Student: The target is a DUF1993 domain-containing protein from Alphaproteobacteria, with the sequence MTVSLYSVAVPPMLQILSATSGLLTKARAFCAEQGVAEAELAEIRLAPDMWPFSWQVRACTTYSASAVQALESGRHAPDFCDVPADFDVLDGMVADAIAVLRGVSPEVIDAAADKNVLYTIQDFGMNFTGADFITSFTLPSFHFHAAMVYAILRNQGLTIGKRDFLGRVLRKA

The starting design is a 68-residue minibinder: MTLDEFLSGLSPTQRETAERIVEAFREARRNASGDERARVDRSFKEYLIFNVGISQEDAAELLRILEQ

Co-folded model of the target and the binder:
Amino acid sequence: MTVSLYSVAVPPMLQILSATSGLLTKARAFCAEQGVAEAELAEIRLAPDMWPFSWQVRACTTYSASAVQALESGRHAPDFCDVPADFDVLDGMVADAIAVLRGVSPEVIDAAADKNVLYTIQDFGMNFTGADFITSFTLPSFHFHAAMVYAILRNQGLTIGKRDFLGRVLRKA
Amino acid sequence: MTLDEFLSGLSPTQRETAERIVEAFREARRNASGDERARVDRSFKEYLIFNVGISQEDAAELLRILEQ
């Protein structure tokens, strides 16, 4: 039995995004309980030069749904537009990413493994095979930003642990 | 062009991120010598590109502004 590119990318991305959606729900409950404005939480940075919470949440979608879509188009560029400090928007981003991932074709993803993907930021570019783009850049970036979402919330005092970050792991039946 | 003029072309969040990167750069640069300074300068430009999303040309220009 061979492991497909789809199988190492998409089901694990869905697992973590679903857990991230749950973290956003817990963050909103925390804000209500503690009298903290959701907009203030959305702007919190773990370090001064690191992205705020809202950008960490968007980055989870950039390095999941958008990256998987880039396997089809051959091009990926992150978005540097501001993210509204609004948890309805953040919830929507994660929900939309989940919907995109649920709709991708395993065959289309797997066919992209040897094809080129160009990652760009303005005039900067990196070329990857589809497989290397997913395994060496996208997944590490995705897990980094998902961990930052968790870490900011834990640092703010949410009663959460590793299980809240992992969500429902993909166990053998 | 001045630092303030450069930063004014960025969105609010990009500007805040860039300002903090500049603050970290100045601290790192003061504490660095020899080969460390070249590495600090390269890291600064990379941080700007990847975290602020500016071009390589603009990152180099910002570095020149700060070296005046």
């Amino acid at each position: 039995m061979t492991v497909s590119l789809y199988s190492v990318a998409v089901p694990p991305m869905l697992q973590i995004l679903s857990a991230t959606s749950g973290l956003l729900t817990k963050a909103r409950a925390f804000c209500a309980e503690q009298g903290v404005a959701e907009a203030e939480l959305a702007e919190i940075r773990l370090a001064p030069d690191m992205w705020p919470f809202s950008w960490q949440v968007r980055a989870c979608t950039t390095y999941s749904a958008s990256a998987v879509q880039a396997l089809e188009s051959g091009r990926h560029a992150p978005d540097f537009c501001d993210v509204p400090a609004d948890f309805d928007v953040l919830d929507g981003m994660v929900a939309d990413a989940i919907a995109v991932l649920r709709g991708v074709s395993p065959e289309v993803i797997d066919a992209a493994a040897d094809k080129n993907v160009l990652y760009t930021i303005q005039d900067f570019g990196m070329n990857f095979t589809g497989a290397d783009f997913i395994t060496s850049f996208t997944l590490p970036s995705f897990h980094f930003h998902a961990a930052m979402v968790y870490a900011i919330l834990r640092n703010q005092g949410l009663t959460i642990g590793k299980r809240d970050f992992l969500g429902r792991v993909l166990r053998k039946a | 062009m001045t630092l303030d003029e450069f930063l004014s072309g960025l969105s609010p969040t990009q500007r805040e991120t860039a300002e903090r990167i500049v603050e970290a750069f100045r601290e790192a640069r003061r504490n660095a010598s020899g080969d460390e300074r070249a590495r600090v300068d390269r890291s600064f430009k990379e941080y700007l590109i990847f975290n602020v999303g500016i071009s390589q040309e603009d990152a180099a220009e910002l570095l020149r502004i700060l070296e005046q």

How does it sit?

Tutor: All structures and binding changes here are computed from modelled interfaces, not measured. The binder's Ser11 and Thr13 hydrogen-bond to target Asp82, while helix 2 runs past target Arg45, Pro48, Asp49 and Trp55. On binder helix 3, Ile49 and Phe50 rest against target Ile121 and Phe124. The backbones of binder Asn51, Gly53 and Gln56 bond to target Trp51, Gln122 and Asp123, respectively.

Student: What does A24I do to the binder?

Tutor: It ranks higher and becomes the template. Ala24, on helix 2, hardly reaches target Asp49, whereas isoleucine packs against it. Binder Tyr47 also gains a hydrogen bond to that aspartate, so the longer side chain probably helps by filling out this patch.

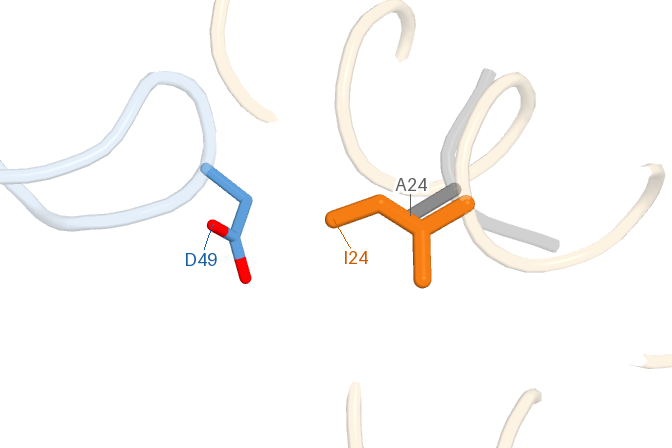
A24I beside target Asp49, with the old side chain gray, the new one orange and target residues blue. Only one of the repeated predictions is pictured each time, with dashes for its possible hydrogen bonds; the description keeps to bonds found in a majority of the models.

Student: And P12K/T13G/T17L/I49V?

Tutor: Predicted affinity is higher, making this the template. Leu17 trades threonine's hydrogen bond to target Arg45 for packing on target Asp49, Trp51 and Trp55. Gly13 gives up side-chain contacts but keeps the backbone bond to target Asp82, which Lys12, like the proline, only grazes. Val49 retains target Ile121 but loses Phe124. Leucine against two tryptophans is a plausible source of the gain, though no mutation is isolated.

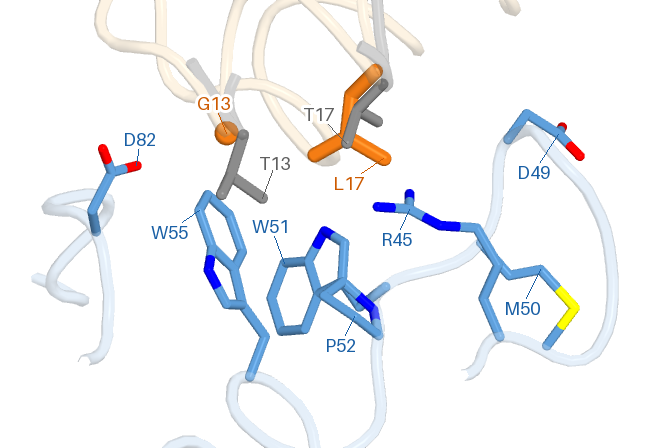
T17L and T13G with target Arg45, Asp49, Trp51, Trp55 and Asp82.

Student: How about K12R/L17I/Y47S/V52A?

Tutor: It ranks about level, so the template stays. Ile17 still covers both target tryptophans but leaves target Asp49, and Ser47 loses tyrosine's bond to that residue. Binder positions 12 and 52 remain marginal. Those Asp49 contacts seem dispensable in this combination.

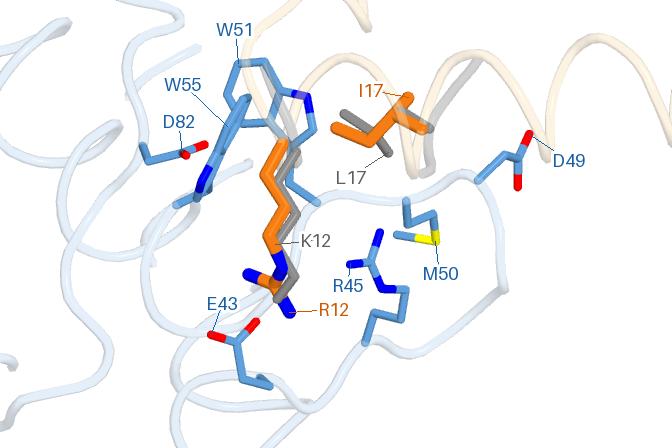
L17I and K12R with target Glu43, Asp49, Trp51, Trp55 and Asp82.

Student: What happens with F50L/N51E/I54K/S55V?

Tutor: Predicted affinity is far lower, and the mutant is dropped. Leu50 only brushes target Ile121 and Phe124, where phenylalanine packed. Glu51 keeps its backbone bond, Lys54 stays peripheral, and Val55 contacts target Gln122 and Phe124. Elsewhere, binder Tyr47 loses its bond to target Asp49, binder Gln56 loses its bonds to target Asp123, and binder Glu57 comes near that like charge. The loop after helix 3 may have shifted, but I can't blame one mutation.

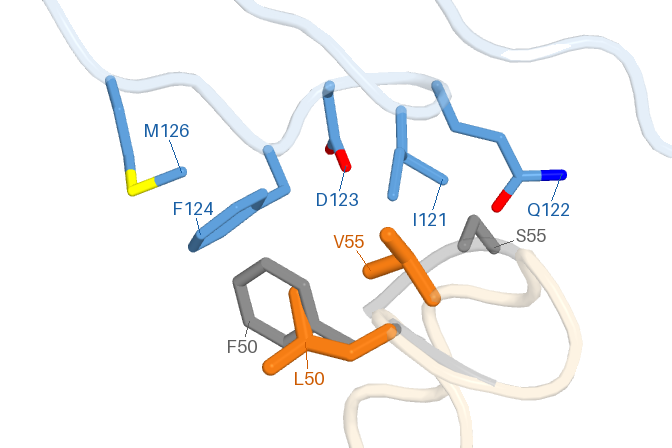
F50L and S55V with target Ile121, Gln122, Asp123 and Phe124.

Student: What about G13M/Q14M/F50W/Q56A?

Tutor: That ranks far worse and is not kept. No reliable bound arrangement emerges, so there are no new contacts to read. In the template, Gly13 bonds to target Asp82, Gln14 skims the surface nearby, Phe50 packs on target Ile121 and Phe124, and Gln56 holds target Asp123. Changing both ends of the interface together leaves the cause open.

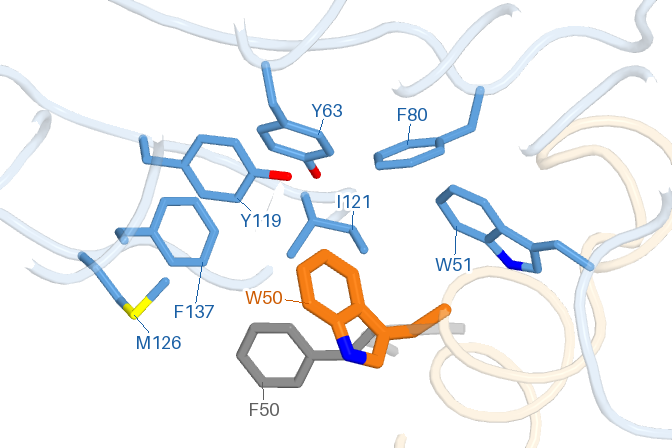
The site of F50W with target Trp51, Phe80, Ile121 and Met126.

Student: And R20D/Y47R/N51Y/G53N?

Tutor: These are predicted to diminish binding, so the template stands. Asp20 forms a salt bridge with target Arg45 but stops packing on target Asp49, which now pairs with Arg47. Tyr51 keeps the backbone bond, and Asn53 adds packing on target Phe80 and Gln122. However, binder Glu16 loses its bridge to Arg45, and binder Val49 comes off target Ile121. The new charge pairs may not repay the disturbance.

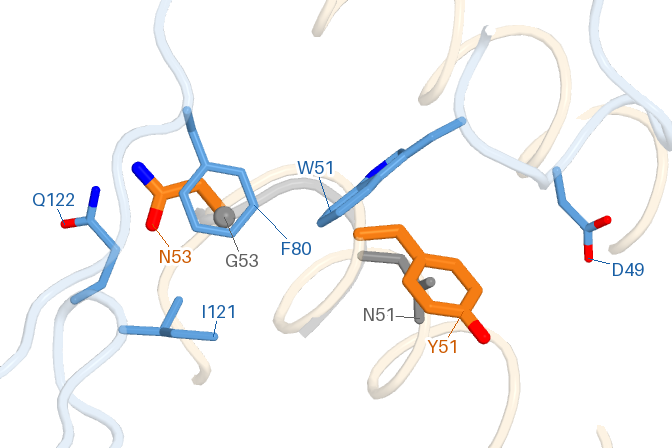
G53N and N51Y with target Asp49, Trp51, Phe80 and Gln122.

Student: What does I24R give?

Tutor: Predicted affinity is essentially unchanged, and Ile24 stays. Arginine also packs on target Asp49 and adds a salt bridge. Exposed charge pairs often yield little because both partners must shed water, so reach may matter more here than charge.

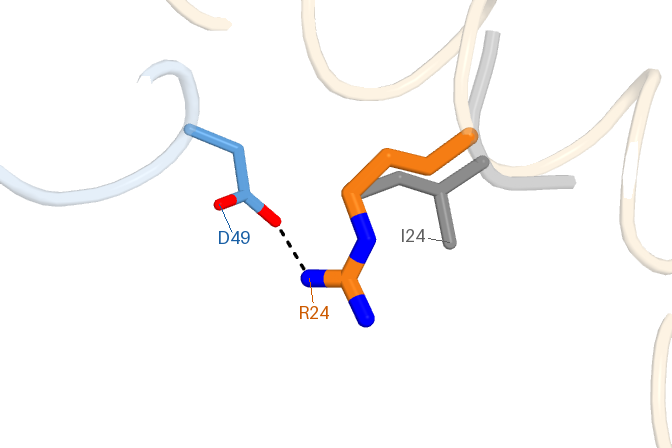
I24R beside target Asp49.

Student: And E16Q?

Tutor: It ranks neither higher nor lower, and is not adopted. Neutral glutamine on helix 2 loses glutamate's salt bridge and scarcely meets target Arg45. That bridge apparently contributes little overall.

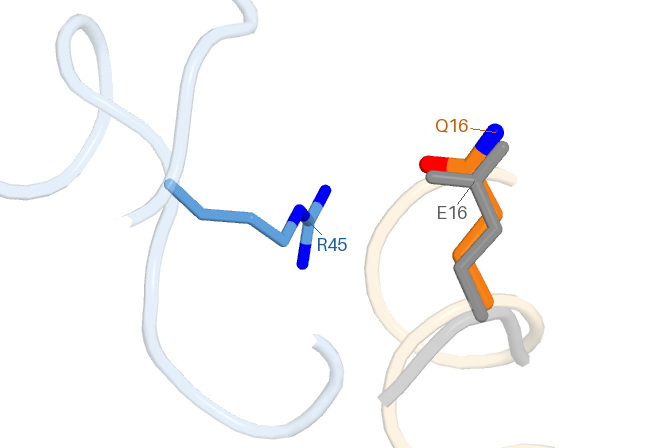
E16Q beside target Arg45.

Student: How does R20A/I21Q fare?

Tutor: The pair is predicted to boost binding and becomes the template. Ala20 still packs on target Pro48 and Asp49, while Gln21, like isoleucine, hardly contacts Asp49. Binder Tyr47 switches its hydrogen bond to that residue's backbone. Alanine favors helices and may fit more easily than a long, flexible arginine, but the contacts don't settle which mutation helps.

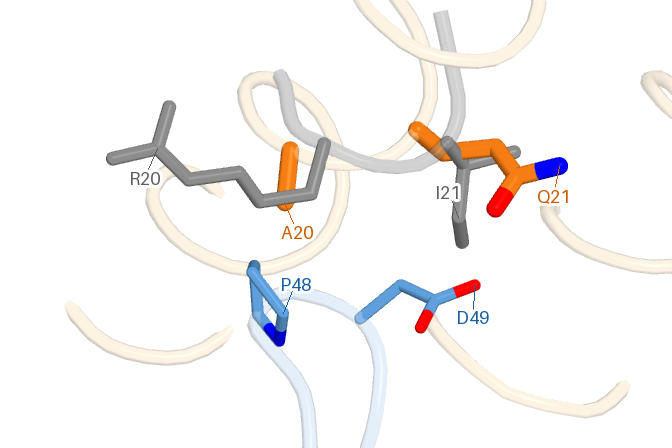
R20A and I21Q with target Pro48 and Asp49.

Student: What about Q56G?

Tutor: It ranks much the same, so Gln56 remains. Glycine, at the start of helix 4, loses the packing on target Asp123 and Phe124, and binder Glu57 loses its backbone bond to Asp123. Position 56 keeps its own backbone bond there, suggesting that its side chain is optional.

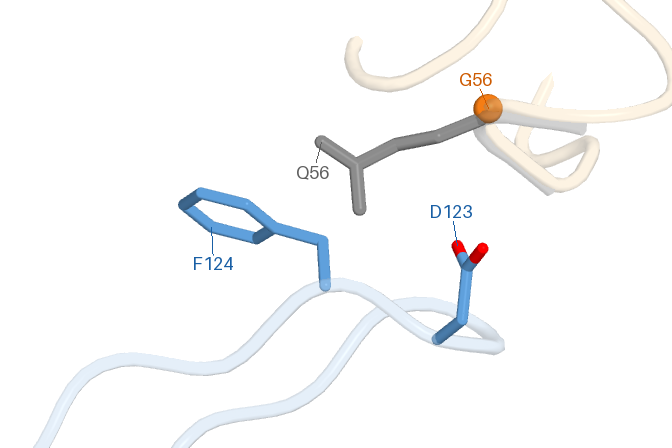
Q56G with target Asp123 and Phe124.

Student: And Q14R/Y47E/G53I/E57A?

Tutor: Predicted affinity holds steady, and so does the template. Arg14 swaps packing on target Phe80 for bonds to the backbone of target Asp79 and Phe80. Ile53 packs on target Trp51 and Phe80, and Ala57 keeps the backbone bond to target Asp123. Glu47 loses tyrosine's hold on target Asp49, understandably for a like charge, and binder Leu17, Val49 and Ser55 shed some packing. Gains and losses may cancel.

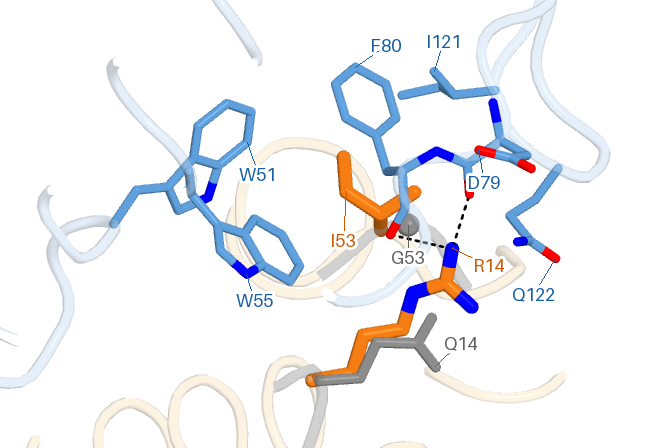
G53I and Q14R with target Trp51, Asp79, Phe80 and Gln122.

Student: What comes of Y47F/F50W?

Tutor: It ranks alongside the template without replacing it. Phe47 lacks the hydroxyl and loses steady contact with target Asp49. Trp50 keeps target Ile121 and Phe124 and extends to Met126 and Phe137. Tryptophan can therefore fit here, so it seems unlikely to explain the earlier G13M/Q14M/F50W/Q56A result alone.

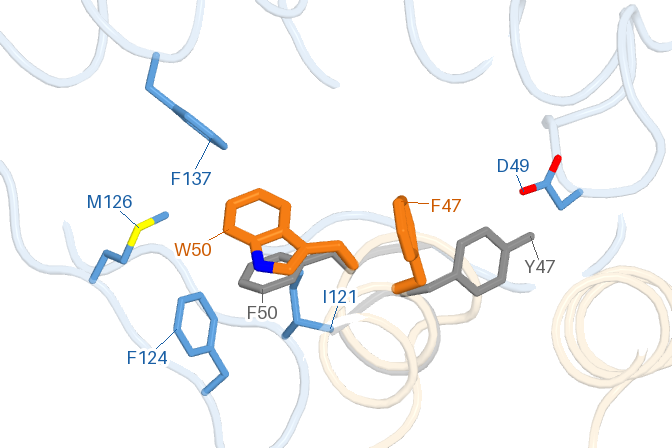
F50W and Y47F with target Asp49, Ile121, Phe124, Met126 and Phe137.

Student: And N51S?

Tutor: There is no real change in predicted affinity, and Asn51 is retained. Serine makes the same backbone bond to target Trp51, as glutamate and tyrosine did, so that contact seems indifferent to the side chain.

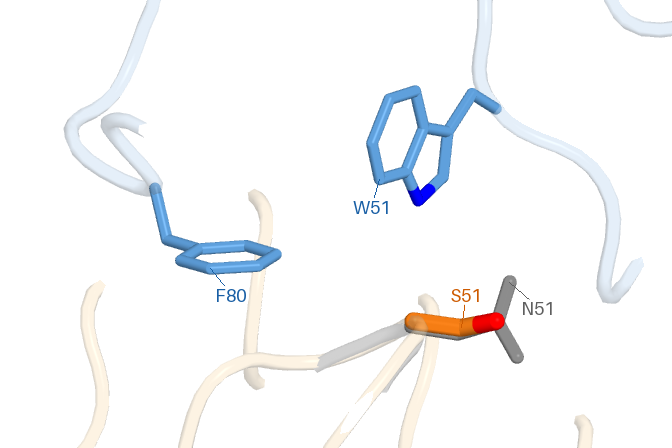
N51S with target Trp51 and Phe80.

Student: What does E16D do?

Tutor: It ranks about equal and is not carried forward. The shorter aspartate loses the bridge to target Arg45, but also escapes the like charge of target Glu43. As with glutamine, giving up the bridge appears to cost little.

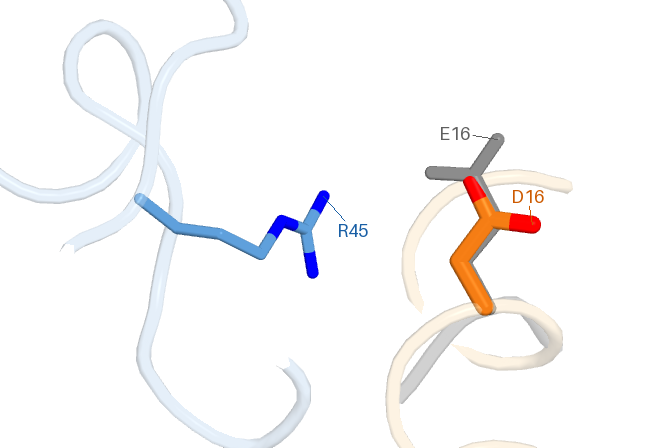
E16D beside target Arg45.

Student: And S11N/E16D/V49L/F50I?

Tutor: Predicted affinity is similar again, leaving the template in place. Asn11 replaces serine's bond to target Asp82 with packing, and bonds to the backbone of target Phe80. Asp16 again falls short of target Arg45. Leu49 packs on target Ile121 and Phe124 as valine does, while Ile50 loses phenylalanine's packing on both. An aromatic ring at 50 thus seems optional here, perhaps because Leu49 covers the patch, and its loss alone may not explain the F50L/N51E/I54K/S55V result.

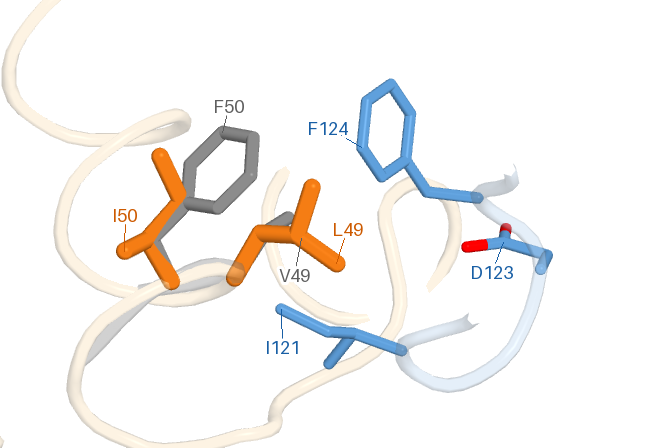
V49L and F50I with target Ile121, Asp123 and Phe124.

Student: Which design comes out best overall?

Tutor: The one carrying P12K/T13G/T17L/R20A/I21Q/A24I/I49V, which ranks far better than the start and has a confidently predicted interface: MTLDEFLSGLSKGQRELAEAQVEIFREARRNASGDERARVDRSFKEYLVFNVGISQEDAAELLRILEQ

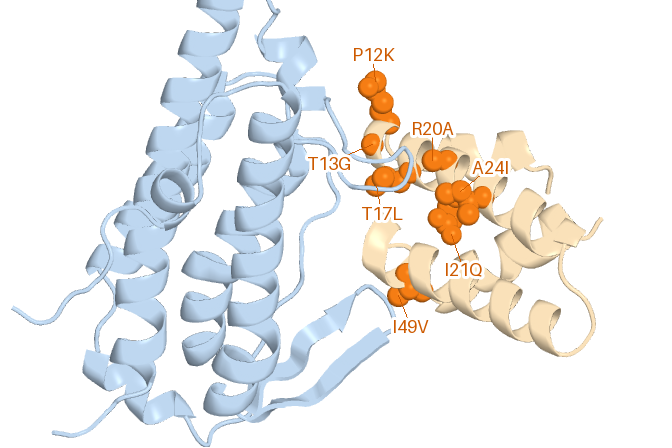
The final complex, with the target pale blue, the binder pale orange and side chains that differ from the start as orange spheres.

Student: So what does this target want from a binder?

Tutor: The predictions favor close packing along helix 2: leucine or isoleucine at binder position 17 against target Trp51 and Trp55, and a side chain at 24 long enough to reach target Asp49. Alanine at 20 and glycine at 13 suit it too, though each arrived with other mutations. Binder positions 49 and 50 should keep hydrophobic cover on target Ile121 and Phe124, as valine and phenylalanine do.

Backbone bonds hold the rest, from binder 12 and 13 to target Asp82, from 51 to target Trp51, and from 56 and 57 to target Asp123. Side chains at binder 16, 47, 51 and 56 have some freedom, and added salt bridges bring no predicted gain. Be wary of bulk at 13 and 14 together, or of rebuilding the stretch from 50 to 55 at once, although that caution rests only on combined mutations.